Designing an antibody against Endonuclease V

The target is Endonuclease V: MTRINVVAPTELSRQHLVAEYRELPRIFNLVRKAIERGERPDLLAIPEYTLGRGHVRFFYPRLLYLADRQAALVAEMQARGYAPFYTEHPTITHADIPREWWSDWLPDEHAYAINRARIAERS

The starting antibody Fv, numbered sequentially along each chain: VH: QVQLVESGGGVVQPGRSLRLSCAASGFTSFSVIMHWVRQAPGKGLEWVAVIVFPSGYKSYIESVKGRFTISRDNSKNTLYLQMNSLRVEDTAVYYCALLERTKDKDSENWGQGTLVTVSS VL: DVVMTQSPLSLAVTLGQPASISCRSTQSLLLLPLKDQFNWFQQRPGQSPRRLIYKISNRDSGVPDRFSGSESGTDFTLKISRVEAEDVGLYYCMQEFNKRMTFGQGTKVEIK

The predicted pose of the binder on its target:
Amino acid sequence: MTRINVVAPTELSRQHLVAEYRELPRIFNLVRKAIERGERPDLLAIPEYTLGRGHVRFFYPRLLYLADRQAALVAEMQARGYAPFYTEHPTITHADIPREWWSDWLPDEHAYAINRARIAERS
Amino acid sequence: QVQLVESGGGVVQPGRSLRLSCAASGFTSFSVIMHWVRQAPGKGLEWVAVIVFPSGYKSYIESVKGRFTISRDNSKNTLYLQMNSLRVEDTAVYYCALLERTKDKDSENWGQGTLVTVSS
Amino acid sequence: DVVMTQSPLSLAVTLGQPASISCRSTQSLLLLPLKDQFNWFQQRPGQSPRRLIYKISNRDSGVPDRFSGSESGTDFTLKISRVEAEDVGLYYCMQEFNKRMTFGQGTKVEIK
Repeated sequence: MTRINVVAPTELSRQHLVAEYRELPRIFNLVRKAIERGERPDLLAIPEYTLGRGHVRFFYPRLLYLADRQAALVAEMQARGYAPFYTEHPTITHADIPREWWSDWLPDEHAYAINRARIAERS
Repeated sequence: QVQLVESGGGVVQPGRSLRLSCAASGFTSFSVIMHWVRQAPGKGLEWVAVIVFPSGYKSYIESVKGRFTISRDNSKNTLYLQMNSLRVEDTAVYYCALLERTKDKDSENWGQGTLVTVSS
Repeated sequence: DVVMTQSPLSLAVTLGQPASISCRSTQSLLLLPLKDQFNWFQQRPGQSPRRLIYKISNRDSGVPDRFSGSESGTDFTLKISRVEAEDVGLYYCMQEFNKRMTFGQGTKVEIK
């Protein structure tokens, strides 16, 4: 299951860090498939970060968050001495996706709190 | 009121190191974007680096990559810029900026700057 | 990378008269439908930079309504409808992409 965290990568276990690094990029392909179906970016479809239904779709129009997140995950893996293979910034590797899907987003206190609590439950 | 106070500037020889600090207070948003921006004497503004909290995303202008490191002390609301292998062209006033961006807020605040002089 | 070119680089204005500063970006910036990525900054003599305009045309908090921003094609414009003595200083356009800021060269506004 694809889970995008909002807590700092330094708070993640090795297992959670590596899992997110591997899974996050799949969302760019899901967006491509949504575009093929004729979908448009819609920030109001899923207006709030959620751990349940809509978790992944929340990010479809917020790709700049995902790009920055992936870069931060790579940086933390490198700081820990891991050797991540894919290190290029997603705005370079996914430049084919139209710009209207690349909105920014900063987590609010609620998003951070529910994510940190979920991580603590599963550590 | 948001307050940003830079410190750590000074006069150093080329090849030396300095660490700048920016003490931040008075902001209310949980997530913030913080920048270093510099201005060489008589010149324009040049962006240096960014850090985004809590994601930990960092980015640098090409001319400082490998020499400068931006970081943040989570416990003290303090932004740092570690500047290694300083060059004469790094001479500038260094400003700290803090941005709060939520769906209900878009604010940007700057400190007063700290002067770094690199001369032989 | 992106280059922001301001015109004019220096502007002498009579008090109470209008002033206009333009900014043009390179091709790579123009691939983006980015109203929320284009800003104007003011730096008064001896002071830190201050954001005036964000998202092309929105005035920041506390910015007088004599300041306005607009776009036309690939050009972005800052206008001061009636220049006051306190408007002396440097003005920068800035584009933001991936949190990177790219500033123009600056325009010096003086009272003649």

All structures and outcomes here are computed predictions, not measurements.

Is the heavy-chain S31I + light-chain K99Y variant a poorer binder than the starting design?

Prediction: Yes, much poorer. Heavy-chain S31, in CDR-H1, hydrogen-bonds to the backbone of target P107, while light-chain K99, in CDR-L3, forms salt bridges with target D68 and D104. The variant has no reliable pose. Removing a hydroxyl and a positive charge could each contribute.

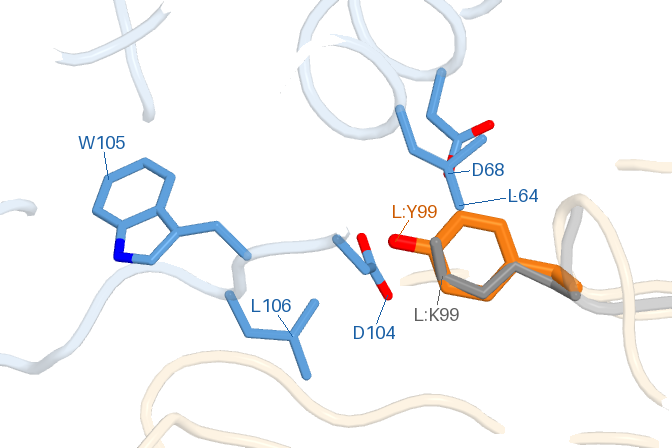
Light-chain K99Y near target D68 and D104, with the old side chain gray, the new one orange and target residues blue. Each close-up shows one of several predicted models, with close polar atoms joined by dashes; the text goes by what most predictions agree on, which may be fewer bonds.

Is the light-chain L32D + K35L version a better binder than the starting design?

Prediction: Yes, it is better, and both replacements are kept. In CDR-L1, D32 lies against target R99 as the leucine did, now offering a complementary charge. L35 meets target L64, R99 and W102, where the lysine had no stable partner. Either change could outweigh light-chain N98 losing its hydrogen bond to target T91.

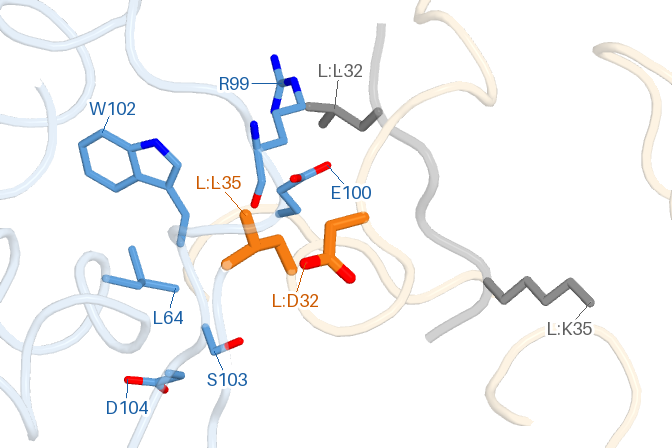
Light-chain L32D + K35L near target L64, R99 and W102.

Which way does heavy-chain F30I + P54R shift affinity?

Prediction: Sharply downward from the best design so far. Heavy-chain F30 rests against target D108, E109 and Y112, and P54, in CDR-H2, also touches that tyrosine. The variant cannot be placed with confidence, perhaps because a broad aromatic ring and a compact proline fit here better than their replacements.

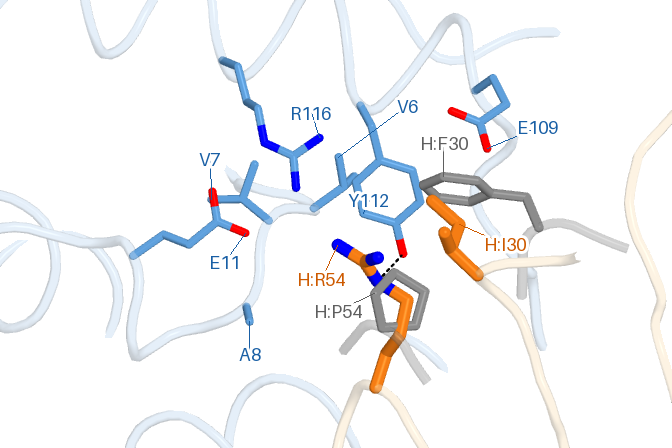
Heavy-chain F30I + P54R near target E109 and Y112.

Is the heavy-chain S31I + light-chain N98M variant a poorer binder than the best design so far?

Prediction: Yes, by a wide margin. Light-chain N98 now touches target L64 and hydrogen-bonds to target D68. Methionine is ill suited to that bond, and isoleucine lacks the hydroxyl of heavy-chain S31. Again no dependable pose emerges. Both S31I variants fare badly, though each carries a second replacement.

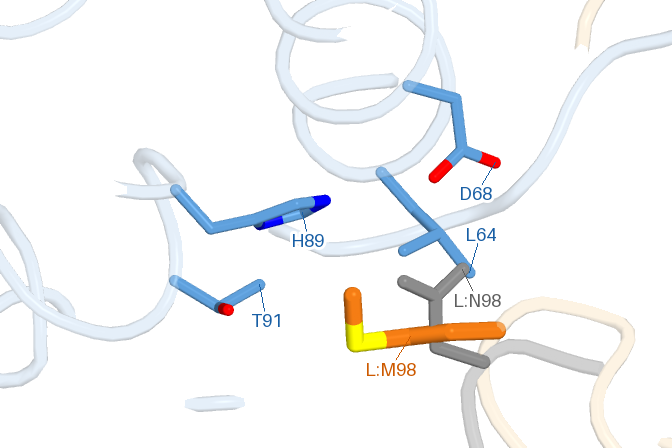
Light-chain N98M near target L64 and D68.

Does heavy-chain S55D + light-chain D36N bind better than the best design so far?

Prediction: Yes, and both are carried forward. Heavy-chain S55 only grazes the target, whereas D55 sits against target A8 and makes a backbone hydrogen bond to target Y112. Light-chain N36 gains a contact with target R99. The pose also moves: heavy-chain R101 forms a salt bridge with target D104, while heavy-chain Y57 leaves target D68 and A71. The gain may belong to this whole rearrangement.

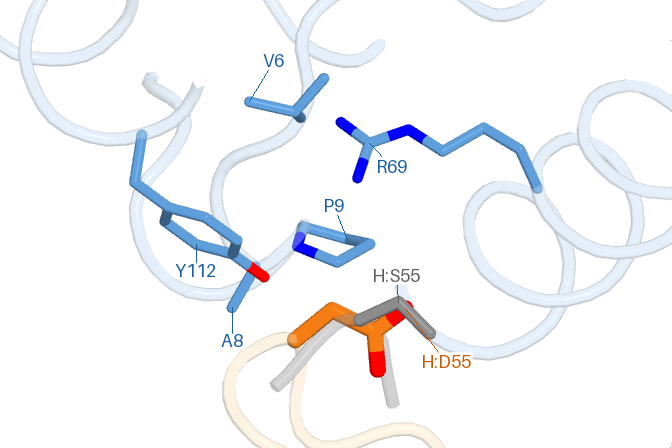
Heavy-chain S55D near target A8, P9 and Y112.

In which direction does light-chain D32I + P33F move affinity?

Prediction: Steeply downward. Light-chain D32 hydrogen-bonds to the backbone of target R99, and P33 nestles against target T91, A95 and W102. Neither new residue holds a lasting contact, and light-chain L31 and N36 lose contacts too. Extra hydrophobic bulk seems a poor substitute for this polar contact and close fit.

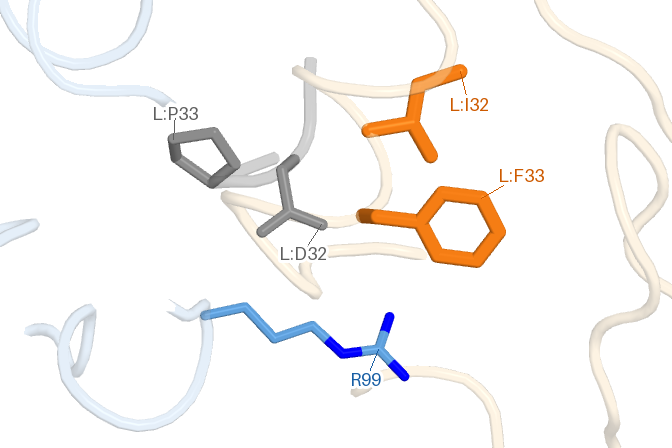
Light-chain D32I + P33F near target R99.

Is the heavy-chain R101K + light-chain P33I variant a poorer binder than the best design so far?

Prediction: Yes, it is poorer. In CDR-H3, K101 still touches target L106 but loses the salt bridge to target D104, possibly because lysine has less reach than arginine. Light-chain I33 keeps the proline's partners, yet its neighbors lose contacts, including the D32 hydrogen bond. Either replacement could be responsible.

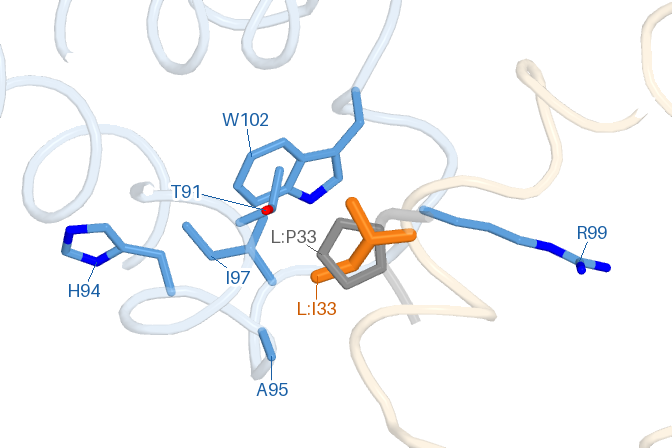
Light-chain P33I near target T91, A95 and W102.

Is the light-chain L31D version a better binder than the best design so far?

Prediction: No, it is far poorer. Light-chain L31 lies against target I92 and A95, both nonpolar. Aspartate only brushes the surface, and the neighboring D32 loses its hydrogen bond. This single replacement suggests that the patch suits a hydrophobic side chain better than an acid.

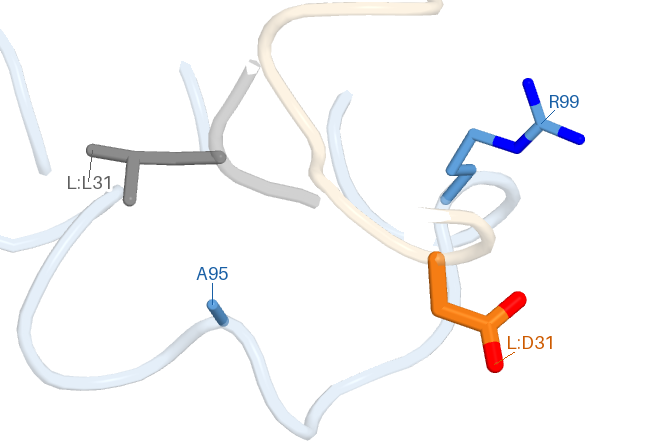
Light-chain L31D near target A95 and R99.

What does heavy-chain F30A + light-chain F97L do to affinity?

Prediction: It likely falls a long way. Heavy-chain F30 covers target D108, E109 and Y112, and light-chain F97 leans on target H89. With both rings gone, no convincing pose remains. Lost contact area is a plausible cause, though the two replacements cannot be separated.

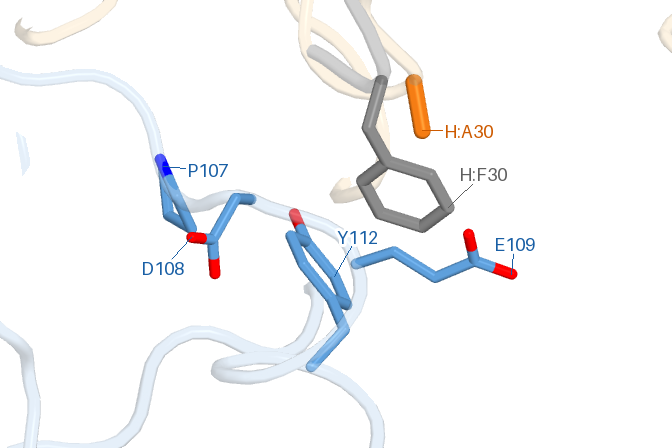
Heavy-chain F30A near target D108, E109 and Y112.

Is the heavy-chain F30S + light-chain N36S variant a poorer binder than the best design so far?

Prediction: Yes, considerably poorer. Heavy-chain S30 hydrogen-bonds to the backbone of target E109 but gives up target D108 and Y112. Light-chain S36 only skims target R99, and heavy-chain R101 slips off target L106. One new hydrogen bond apparently cannot make up for the lost packing.

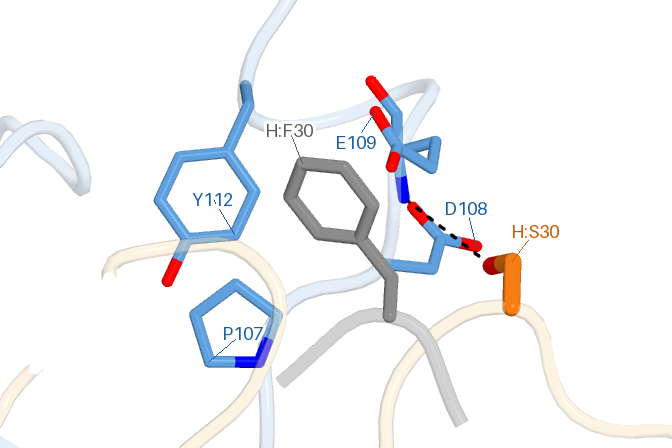
Heavy-chain F30S near target D108, E109 and Y112.

Would heavy-chain K103P + light-chain L34F bind better than the best design so far?

Prediction: No, much worse. Heavy-chain K103, in CDR-H3, forms a salt bridge with target E48, while proline finds no steady partner and may also constrain the loop. Light-chain F34 touches target T91 just as the leucine does. The lost bridge is the visible difference, but it is not tested alone.

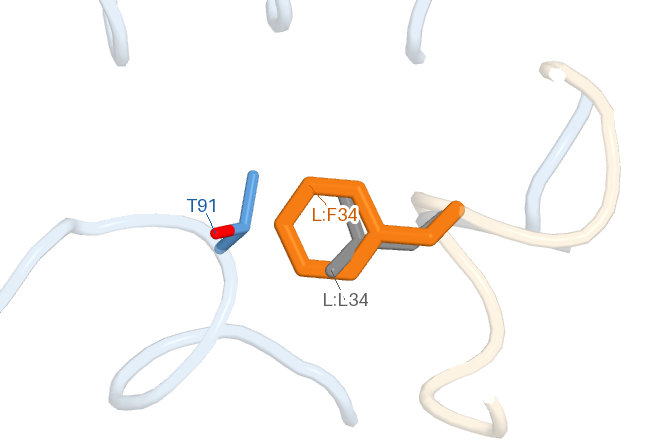
Light-chain L34F beside target T91.

Which way does heavy-chain D55T shift affinity?

Prediction: Upward, and it becomes the best design so far. Heavy-chain T55 trades the aspartate's contacts with target A8 and Y112 for one with target P107, and the pose shifts again. Heavy-chain Y57 returns to target D68 and A71, and light-chain N98 meets target L64. Meanwhile heavy-chain R101 leaves target D104 and L106, and light-chain L31 leaves target I92. Threonine's methyl group may suit the proline ring, though the new seating could matter as much.

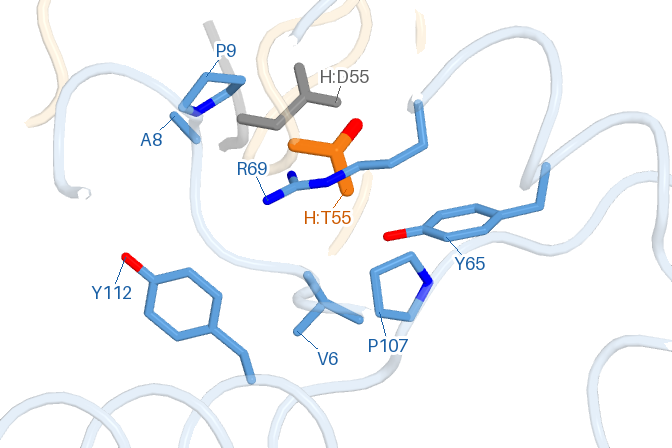
Heavy-chain D55T near target A8, P107 and Y112.

Is the light-chain P33L variant a poorer binder than the best design so far?

Prediction: No, it is about equivalent, and the proline stays. In this pose light-chain P33 touches only target R99. Leucine loses that contact at no evident cost, suggesting that it contributes little.

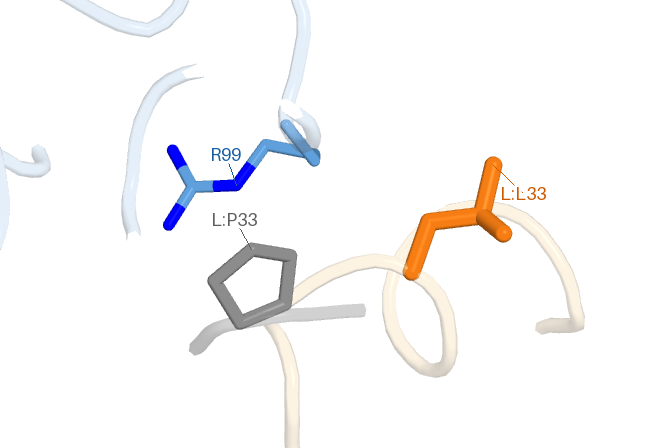
Light-chain P33L near target R99.

Is the heavy-chain P54V + Y57L version a better binder than the best design so far?

Prediction: No, it is far weaker. Heavy-chain P54 sits against target Y112, and Y57 against target D68 and A71. The variant has no trustworthy pose. Both new residues are hydrophobic, so CDR-H2 may need the proline's shape, the tyrosine's ring or both.

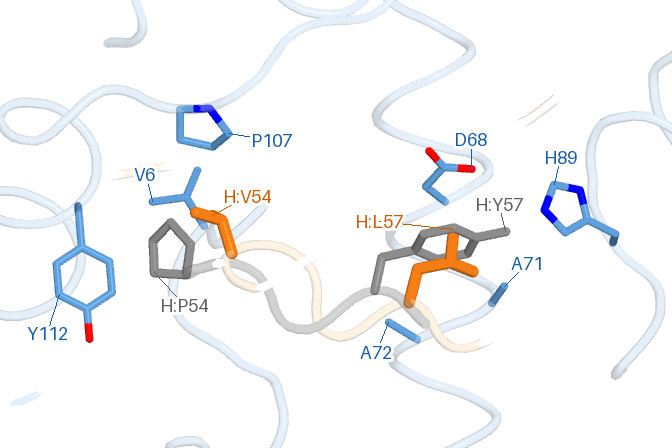
Heavy-chain P54V + Y57L near target D68, A71 and Y112.

In which direction does heavy-chain F30L + G56S move affinity?

Prediction: Strongly downward. Heavy-chain G56 only grazes target A8 and A72, but glycine may allow a turn that serine resists. Leucine lacks the flat face that F30 presents to target D108, E109 and Y112. The pose becomes uncertain, and either change could be the cause.

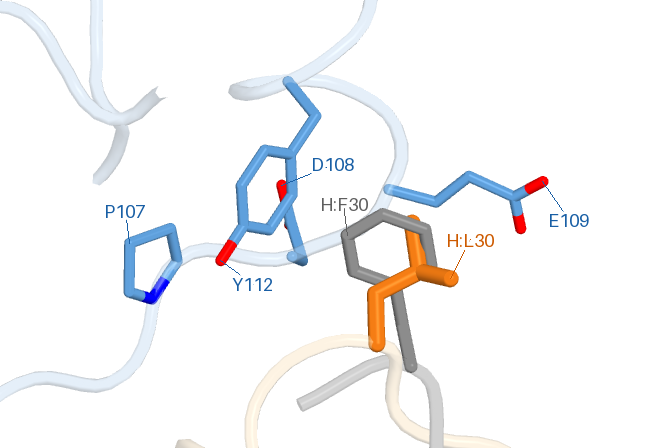
Heavy-chain F30L near target D108, E109 and Y112.

Is the light-chain K99H variant a poorer binder than the best design so far?

Prediction: Yes, markedly poorer. Light-chain K99 bridges target D68 and D104, whereas the shorter, mostly neutral histidine manages only a hydrogen bond to D68. Heavy-chain S31 also takes over packing against target P107 from T55. Together with K99Y, this isolated change points to a need for a long, positive side chain.

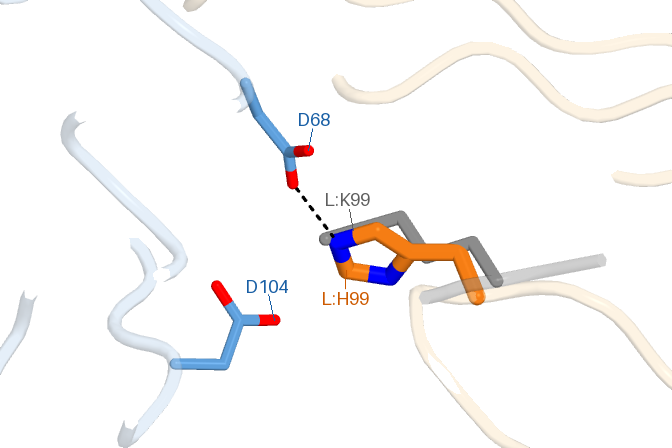
Light-chain K99H near target D68 and D104.

Does light-chain D32P + N98A bind better than the best design so far?

Prediction: No, it binds less well. Light-chain P32 only brushes target R99, and A98 exchanges target L64 and the hydrogen bond to target D68 for a contact with target H89. Heavy-chain Y57 also loses target D68. Gains elsewhere, including the salt bridge from heavy-chain R101 to target D104, apparently do not compensate.

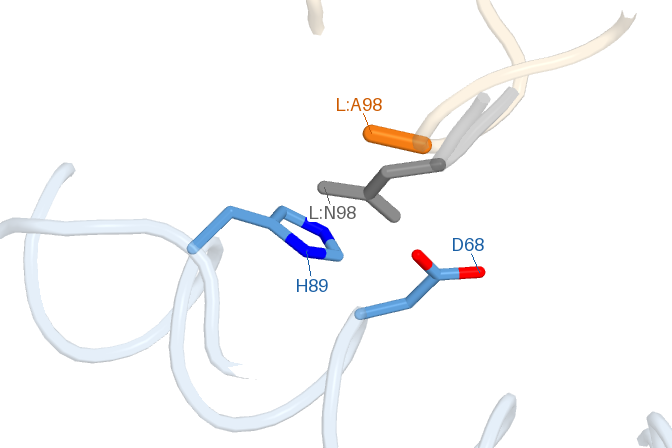
Light-chain N98A near target D68 and H89.

The best design overall carries heavy-chain S55T and light-chain L32D + K35L + D36N. It is predicted to bind far better than the start, with a confidently modelled interface.

Its sequence: VH: QVQLVESGGGVVQPGRSLRLSCAASGFTSFSVIMHWVRQAPGKGLEWVAVIVFPTGYKSYIESVKGRFTISRDNSKNTLYLQMNSLRVEDTAVYYCALLERTKDKDSENWGQGTLVTVSS VL: DVVMTQSPLSLAVTLGQPASISCRSTQSLLLDPLLNQFNWFQQRPGQSPRRLIYKISNRDSGVPDRFSGSESGTDFTLKISRVEAEDVGLYYCMQEFNKRMTFGQGTKVEIK

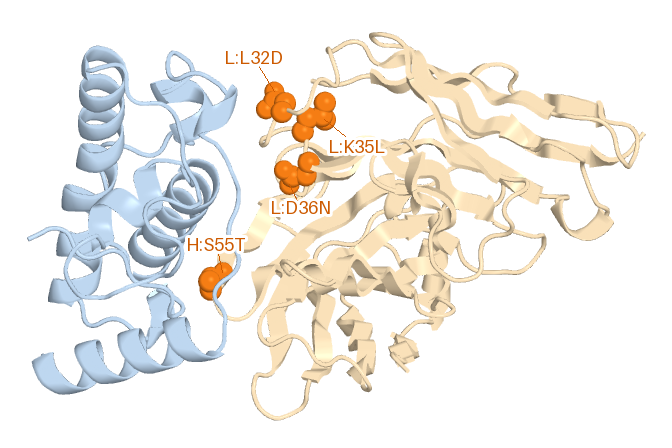
The final complex, with the target pale blue, the binder pale orange and side chains that differ from the start as orange spheres.

The predictions favor a long positive side chain at light-chain 99, between target D68 and D104, with a hydrogen-bonding asparagine at light-chain 98. Near target R99 they favor light-chain D32, kept along with L35 and N36, although those two make no steady contact in the final pose. Light-chain L34 supplies nonpolar packing against target T91 and W102.

On the heavy chain, they favor an aromatic ring at 30 and proline at 54 against target Y112, small hydroxyl-bearing residues at 31 and 55 by target P107, and tyrosine at 57 over target D68 and A71. Of these, only position 55 is changed alone.

The clearest replacements to avoid are histidine at light-chain 99 and, at least in the pose where it is tried, aspartate at light-chain 31. Every variant lacking heavy-chain F30 is also predicted to be much weaker, as is the pair that removes heavy-chain K103. Light-chain 33, by contrast, appears to tolerate leucine in the final design.